# Tuning a minibinder against a Tredecimvirus homing endonuclease

The starting design was a 63-residue minibinder that laid its three β-strands against the target, with its first helix reaching an acidic patch nearby. The target was a LAGLIDADG homing endonuclease domain-containing protein from Tredecimvirus, possibly just one domain of it. Every structure and binding effect described here is a computational prediction, not a measurement.

Target sequence: MDISQRQFELLKGMLMSDGYANEVGRMEWSMINREFMEWFDEQLGDLSPGVRDITSQTTAYDEDEGRLFKSGTREHPDLERFSEWYTWPRRKKQFPSDLTLTPTSLKIWYAGDGCKREPEGSVRPTVVISNAMSIEDKEPAVDALEQEGLTPTIDDNEFRFDVETSEDFFDYVGEHVPGFEYKWP

Starting binder sequence: NDEDEYDSKEELIEKGRERLSEHPDLSPEVLSASLHDMGDGRFAVILSLPEDKYFATVVRRRR

Predicted starting complex, target first:
Amino acid sequence: MDISQRQFELLKGMLMSDGYANEVGRMEWSMINREFMEWFDEQLGDLSPGVRDITSQTTAYDEDEGRLFKSGTREHPDLERFSEWYTWPRRKKQFPSDLTLTPTSLKIWYAGDGCKREPEGSVRPTVVISNAMSIEDKEPAVDALEQEGLTPTIDDNEFRFDVETSEDFFDYVGEHVPGFEYKWP
Amino acid sequence: NDEDEYDSKEELIEKGRERLSEHPDLSPEVLSASLHDMGDGRFAVILSLPEDKYFATVVRRRR
């Protein structure tokens, strides 16, 4: 099976958020948002083995809080390059120096790690993407965002976008994804 | 210092690892970790463990 450019960008965005990639081209992620998980899995077609409810295999989780879901990819050679996002010896995930973004990958990164912030007294929301990497380690993502005209400010906790850039951000990524409608204006 | 006003994603995940350590019957090796915004100021930390096992806990972000 071939991985489409769209599928690759969806997976890149997932890896920028909560996804995990191993050395043999397999990815996985877990979330509580079933609607998003089913939609994302559908976009991957035969590349994904499907969405599993992992609640019964999960220790300490109170099932009254909802269900937990896991999905991922089958092993695929084109995904082996994502292992390059990890450094030795702890396999710490980092942004590669040649990172690029598209509306698709940025949309998924935002869906996973982003939030819509509404400052007190404001009717114009702003974009925040949570990320606790050092300022230096954030620079490849800053560069990728700048190439798309979406320059953030950063600190040790997040990427922040002012009101006007946030409007450009939402125009750039387009329509919300299923399950995360509350993160869009 | 903005980082003193709220927990970072990694700090919330570390709270999950600390809670995992209270379960000696589980592997201390975490293969991956994710953080999910529950929409009400709480976050679910989900830790993937060896042999298709998982640990998850709900934490509250200071902001």

The binder's third strand paired backbone to backbone with the target's Gln57–Tyr61 stretch, while its first two strands covered target Ser30, Met31 and Ile32. Salt bridges joined binder Lys9 to target Asp18 and Asp113, binder Arg42 to target Glu65, and binder Asp52 to target Arg52 and Lys70. Each variant was built on the best design so far, the baseline, and compared with it.

## E10Q/R42K

E10Q/R42K left predicted binding essentially unchanged. In the binder's first helix, Gln10 still rested against target Ala132 but lacked the glutamate's hydrogen bond to its backbone. On the second strand, Lys42 kept the salt bridge to target Glu65. Binder Tyr54 also lost touch with target Gln57. Neither mutation was kept.

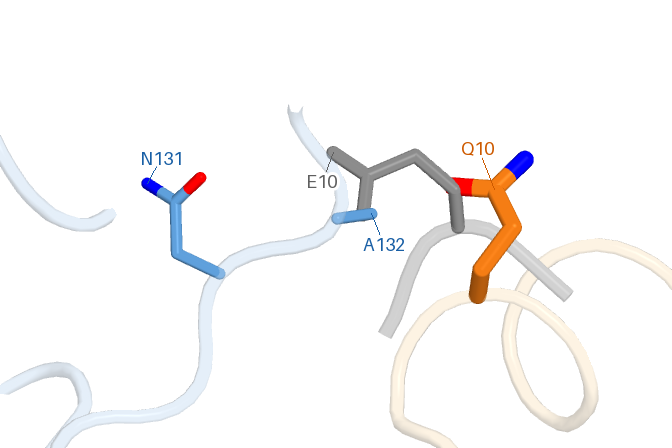
E10Q beside target Asn131 and Ala132, with the old side chain in gray, the new one in orange and target residues in blue. Only one of the repeated predictions is pictured each time, with dashes for its possible hydrogen bonds; the text follows the consensus of the predictions, so the two can differ.

## K9T

K9T was predicted to boost binding and became the baseline. The helix lysine's salt bridges to target Asp18 and Asp113 disappeared, and Thr9 hydrogen-bonded to the backbone of target Asn157 instead. The binder shifted, bringing its Arg19 and Glu22 against target Tyr61 while loosening its hold on Tyr20 and Ser30. The gain may have owed more to this repositioning than to the threonine's own contact.

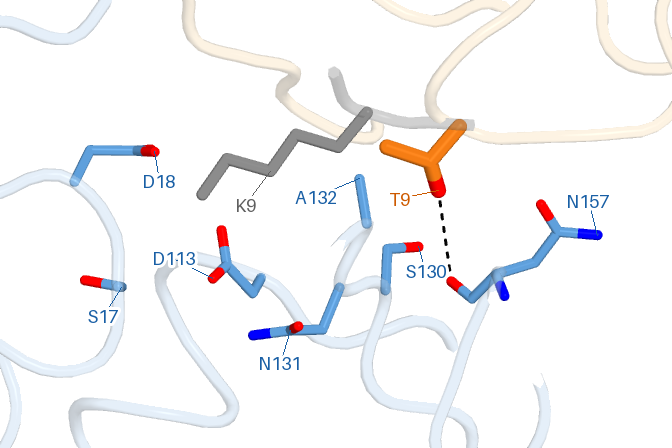
K9T with target Asp18, Asp113 and Asn157.

## G39I

With G39I, the modelled interaction got weaker. Binder Gly39, in a loop, had only grazed target Tyr182. Isoleucine made proper contact with it, but the binder's Arg19 and Glu22 came away from target Tyr61. A branched side chain may have strained a turn that suited glycine, so the glycine stayed.

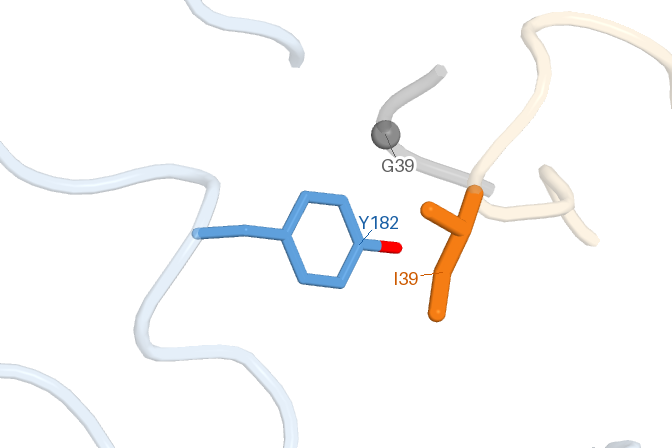
G39I next to target Tyr182.

## T9R/A44V

The T9R/A44V variant ranked higher, and both mutations were carried forward. Arg9 restored the salt bridges to target Asp18 and Asp113. On the second strand, Val44 reached target Ile32 and Tyr61, where alanine had scarcely met Ile32. The binder moved again, trading the Arg19 and Glu22 contacts for packing of its Leu31 and Ser32 against target Tyr20. Charge pairing and better hydrophobic filling were both plausible contributors, but could not be separated.

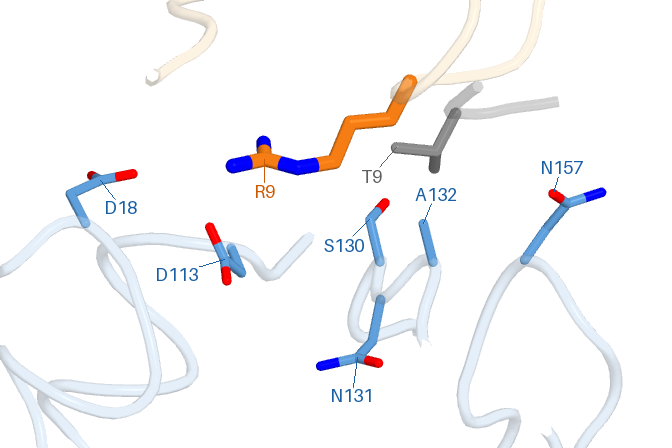
T9R with target Asp18, Asp113 and Ser130.

## M38A/D52N

M38A/D52N made no appreciable difference to predicted binding and was set aside. Both positions lay in binder loops. Alanine gave up the methionine's contact with target Glu65, and neutral Asn52 lost the salt bridges to target Arg52 and Lys70. The contacts did not explain why these losses cost so little.

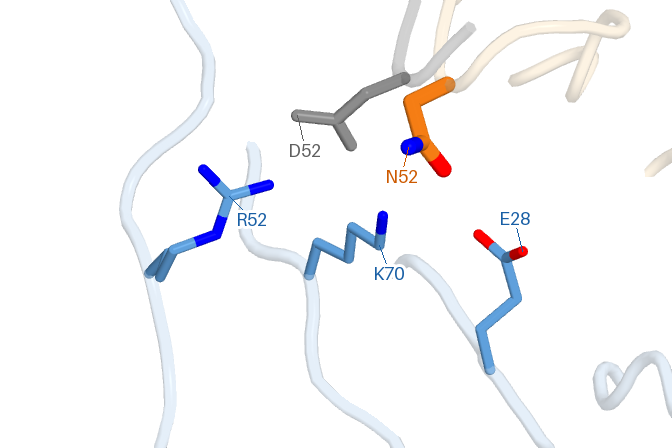
D52N near target Glu28, Arg52 and Lys70.

## Y54H

Y54H was predicted to stabilize the complex and joined the baseline. On the third strand, histidine kept the tyrosine's packing against target Ile54, Thr58 and Lys70, its hydrogen bond to Lys70 and its backbone pairing with Thr59. It lost the hydrogen bond to target Arg52. With no new contact to account for the gain, the smaller polar ring may simply have fitted more comfortably.

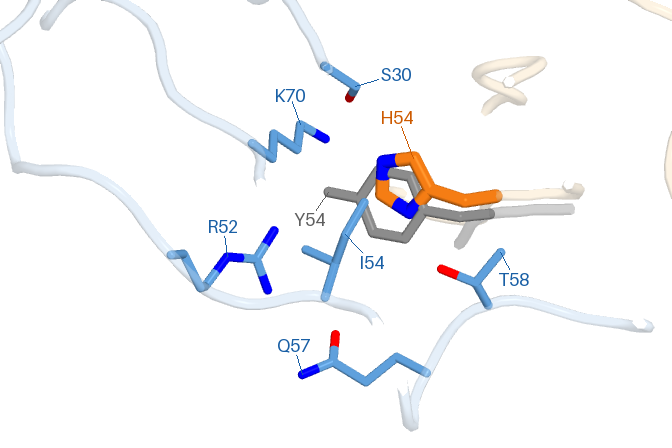
Y54H among target Arg52, Ile54, Thr58 and Lys70.

## A56E

The A56E variant ranked far lower and was discarded. Binder Ala56, also on the third strand, had paired its backbone with target Thr59 and tucked against Tyr61. With glutamate there, the binder could not be placed reliably on the target. A long, charged side chain probably had no room so close to the paired backbones.

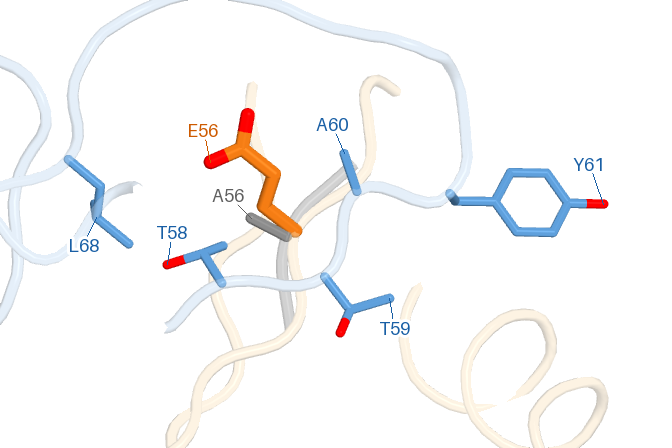
A56E by target Thr59, Tyr61 and Leu68.

## Y6E

Predicted binding held steady with Y6E, which was not adopted at this point. Tyr6, in the binder's N-terminal loop, had hydrogen-bonded to target Arg117. Glutamate might have paired with that arginine but found no lasting partner, suggesting that this peripheral contact mattered little.

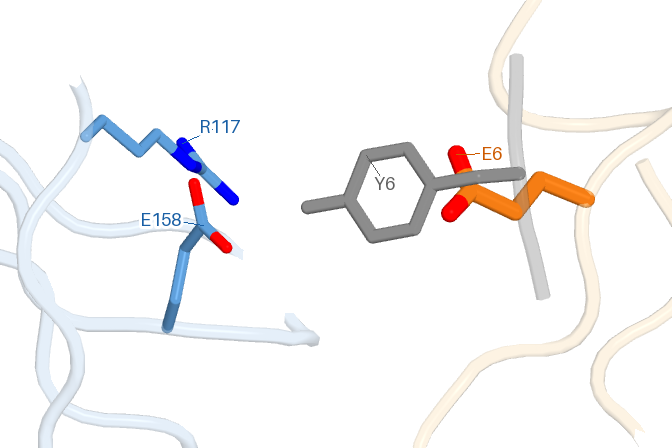
Y6E with target Arg117 and Glu158.

## A56F

A56F was predicted to diminish binding sharply, so alanine stayed. Phenylalanine maintained the strand pairing and reached target Thr58, Ala60 and Gly66, but the whole binder shifted. Its Arg9 lost target Asp18, its Leu31 left Tyr20 and its His36 left Ile32. The ring apparently found room only by displacing the rest of the interface.

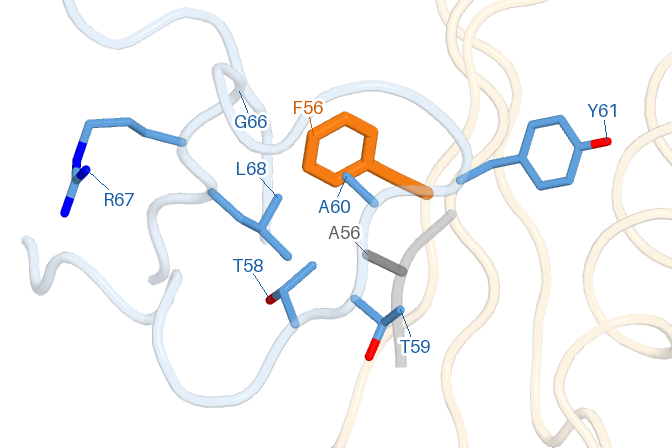
A56F among target Thr58, Ala60, Tyr61 and Gly66.

## H36D

H36D neither strengthened nor weakened the modelled interaction, and the baseline stood. On the first strand, aspartate lay against target Met31 and Ile32 as histidine had, but hydrogen-bonded to the backbone of Ile32 in place of Ser30. It also put a negative charge near target Asp18, which may have offset any benefit.

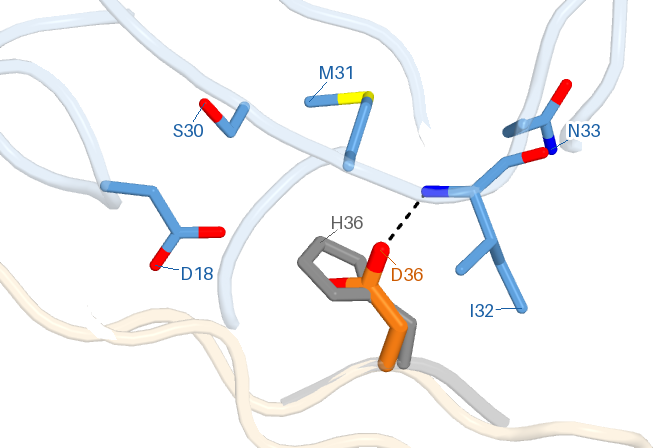
H36D with target Asp18, Ser30, Met31 and Ile32.

## I46L

I46L was predicted to destabilize the complex and was dropped. Leucine touched the same target residues from the second strand: Ser30, Met31 and Leu68. However, binder His36 lost its hold on target Ser30 and Met31, and new hydrogen bonds from binder Ser32 and Ser48 evidently did not compensate. Isoleucine's β-branched shape probably suited both the strand and the neighboring packing better.

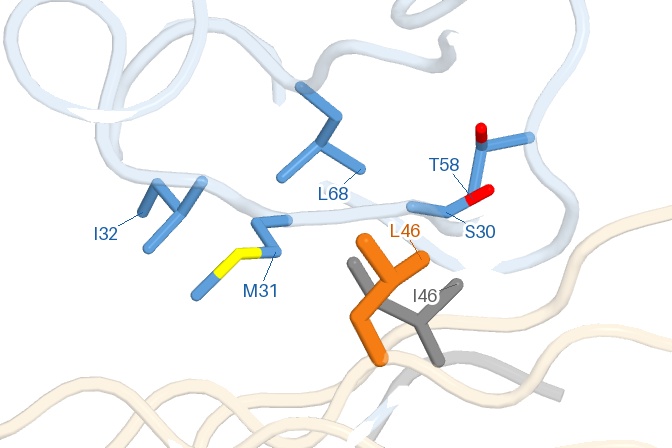
I46L against target Ser30, Met31 and Leu68.

## R9K/V44A

R9K/V44A, which restored the starting residues at both positions, ranked level with the baseline. Lys9 kept the salt bridge to target Asp113 but not Asp18, and Ala44 largely withdrew from target Ile32. Arginine and valine were retained, though neither appeared essential in this background.

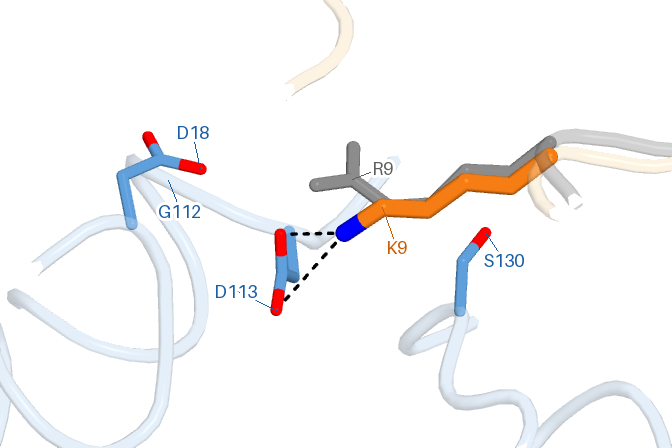
R9K with target Asp18, Asp113 and Ser130.

## R42Q/A56V

The modelled interaction became much weaker with R42Q/A56V, and neither mutation was kept. No dependable binding arrangement emerged. Glutamine removed the charge that had paired with target Glu65, while valine added bulk beside target Thr59 and Tyr61. The earlier results at binder position 56 made valine a suspect, but the lost charge could also have contributed.

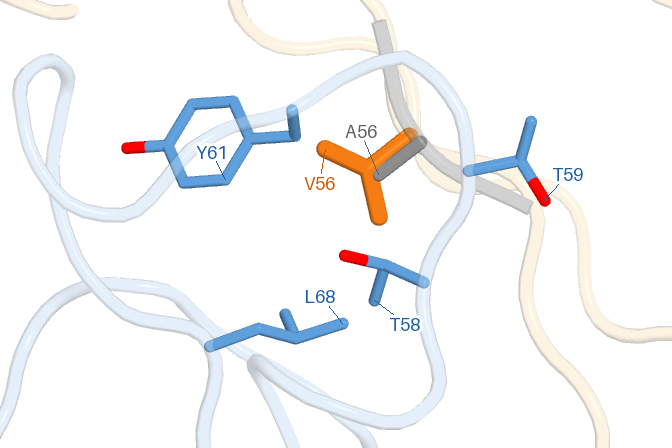
A56V, from R42Q/A56V, near target Thr59 and Tyr61.

## D52S

D52S ranked lower, leaving aspartate in place. Serine lost the loop's salt bridges to target Arg52 and Lys70, and binder His54 lost its hydrogen bond to Lys70 as well. Since asparagine had been tolerated alongside M38A on an earlier baseline, charge alone was an incomplete explanation. Side-chain length or support for His54 may also have mattered.

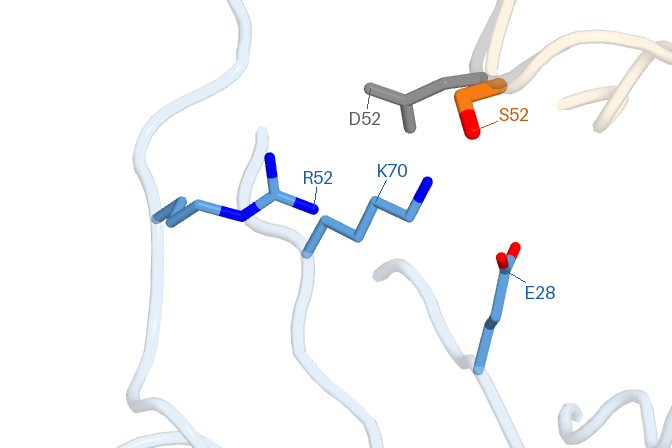
D52S facing target Arg52 and Lys70.

## F55Y

F55Y had no clear effect on predicted binding and was not retained. On the third strand, tyrosine still met target Ala60 but no longer Thr59, and binder Ala56 lost its backbone hydrogen bond to Thr59. The added hydroxyl found no partner.

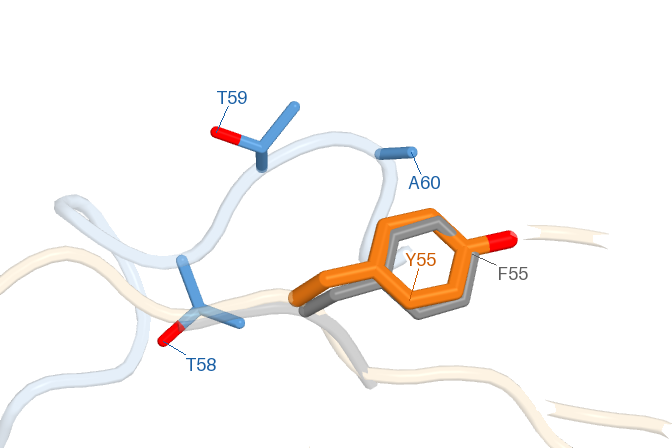
F55Y beside target Thr58, Thr59 and Ala60.

## L31V/A56V

L31V/A56V was predicted to destabilize the complex severely and was abandoned. The binder again had no trustworthy placement. Shortening its Leu31, on the first strand, could have cost the contact with target Tyr20. Valine at position 56 was never tried alone, but its presence in both of these poorly placed double mutants pointed to crowding at the strand pairing.

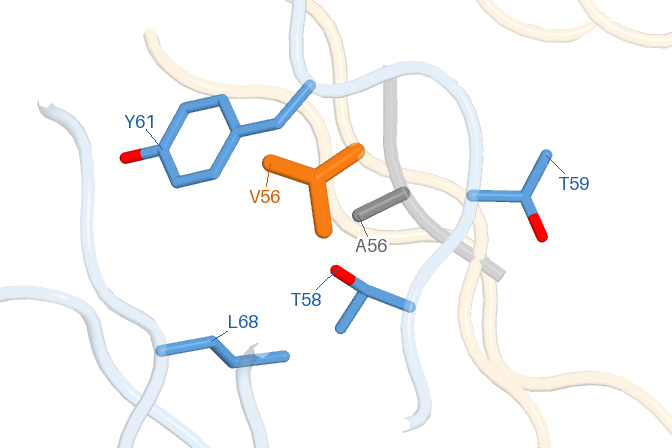
A56V, from L31V/A56V, with target Thr58, Thr59, Tyr61 and Leu68.

## Y6E/H36N

Y6E/H36N was predicted to boost binding, and both mutations were kept. Glu6 again gave up the hydrogen bond to target Arg117 without replacing it. Asn36 lay against target Met31 and Ile32 and hydrogen-bonded to the Ile32 backbone, as aspartate had, but brought no negative charge near Asp18. Because Y6E alone had been neutral on the same baseline, asparagine was the likelier source of the gain, although it was not tested by itself.

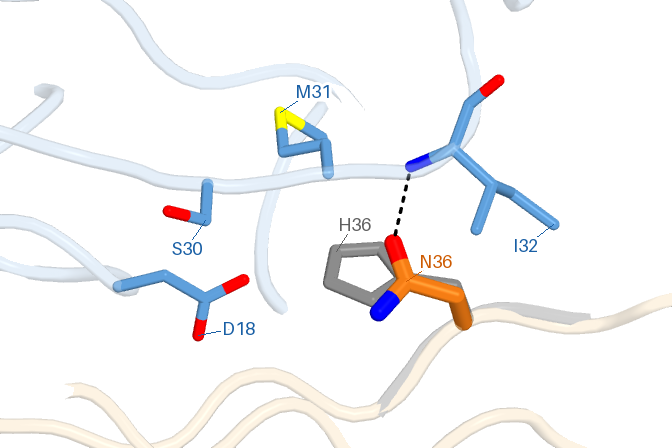
H36N with target Asp18, Ser30, Met31 and Ile32.

## The final design

That variant was the best overall. It differed from the start by Y6E/K9R/H36N/A44V/Y54H, ranked far higher and had a confidently predicted interface.

Final binder sequence: NDEDEEDSREELIEKGRERLSEHPDLSPEVLSASLNDMGDGRFVVILSLPEDKHFATVVRRRR

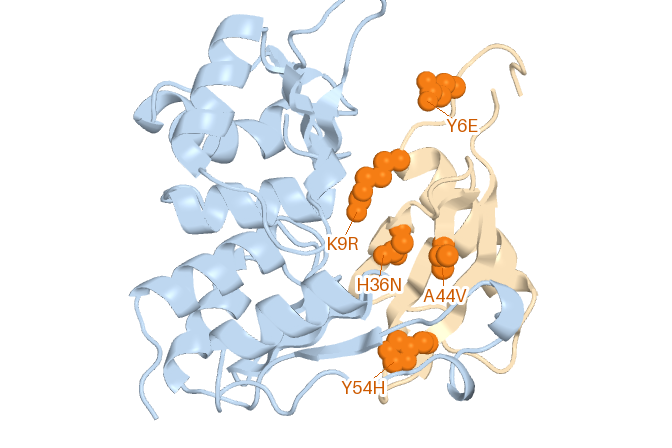
The final complex, with the target in pale blue, the binder in pale orange and side chains that differ from the start as orange spheres.

## What this target wants from a binder

Above all, the predictions favored a binder strand paired closely with the target around Thr59, with alanine at binder position 56. Beside it, they favored histidine over tyrosine at 54 and accepted either phenylalanine or tyrosine at 55.

Over the target's Ser30–Ile32 patch, the favored binder residues were isoleucine at 46 and a neutral hydrogen-bonding side chain such as asparagine at 36. Valine filled position 44 well, though alanine was tolerated.

Complementary charges surrounded this core: arginine or lysine at binder position 9 for target Asp18 and Asp113, either one at 42 for Glu65, and aspartate at 52 for Arg52 and Lys70. Not all were indispensable, since threonine at 9 had supported a shifted arrangement and asparagine at 52 was tolerated.

The predictions argued against isoleucine in place of binder Gly39, leucine at 46, serine at 52 and, most strongly, larger side chains at 56.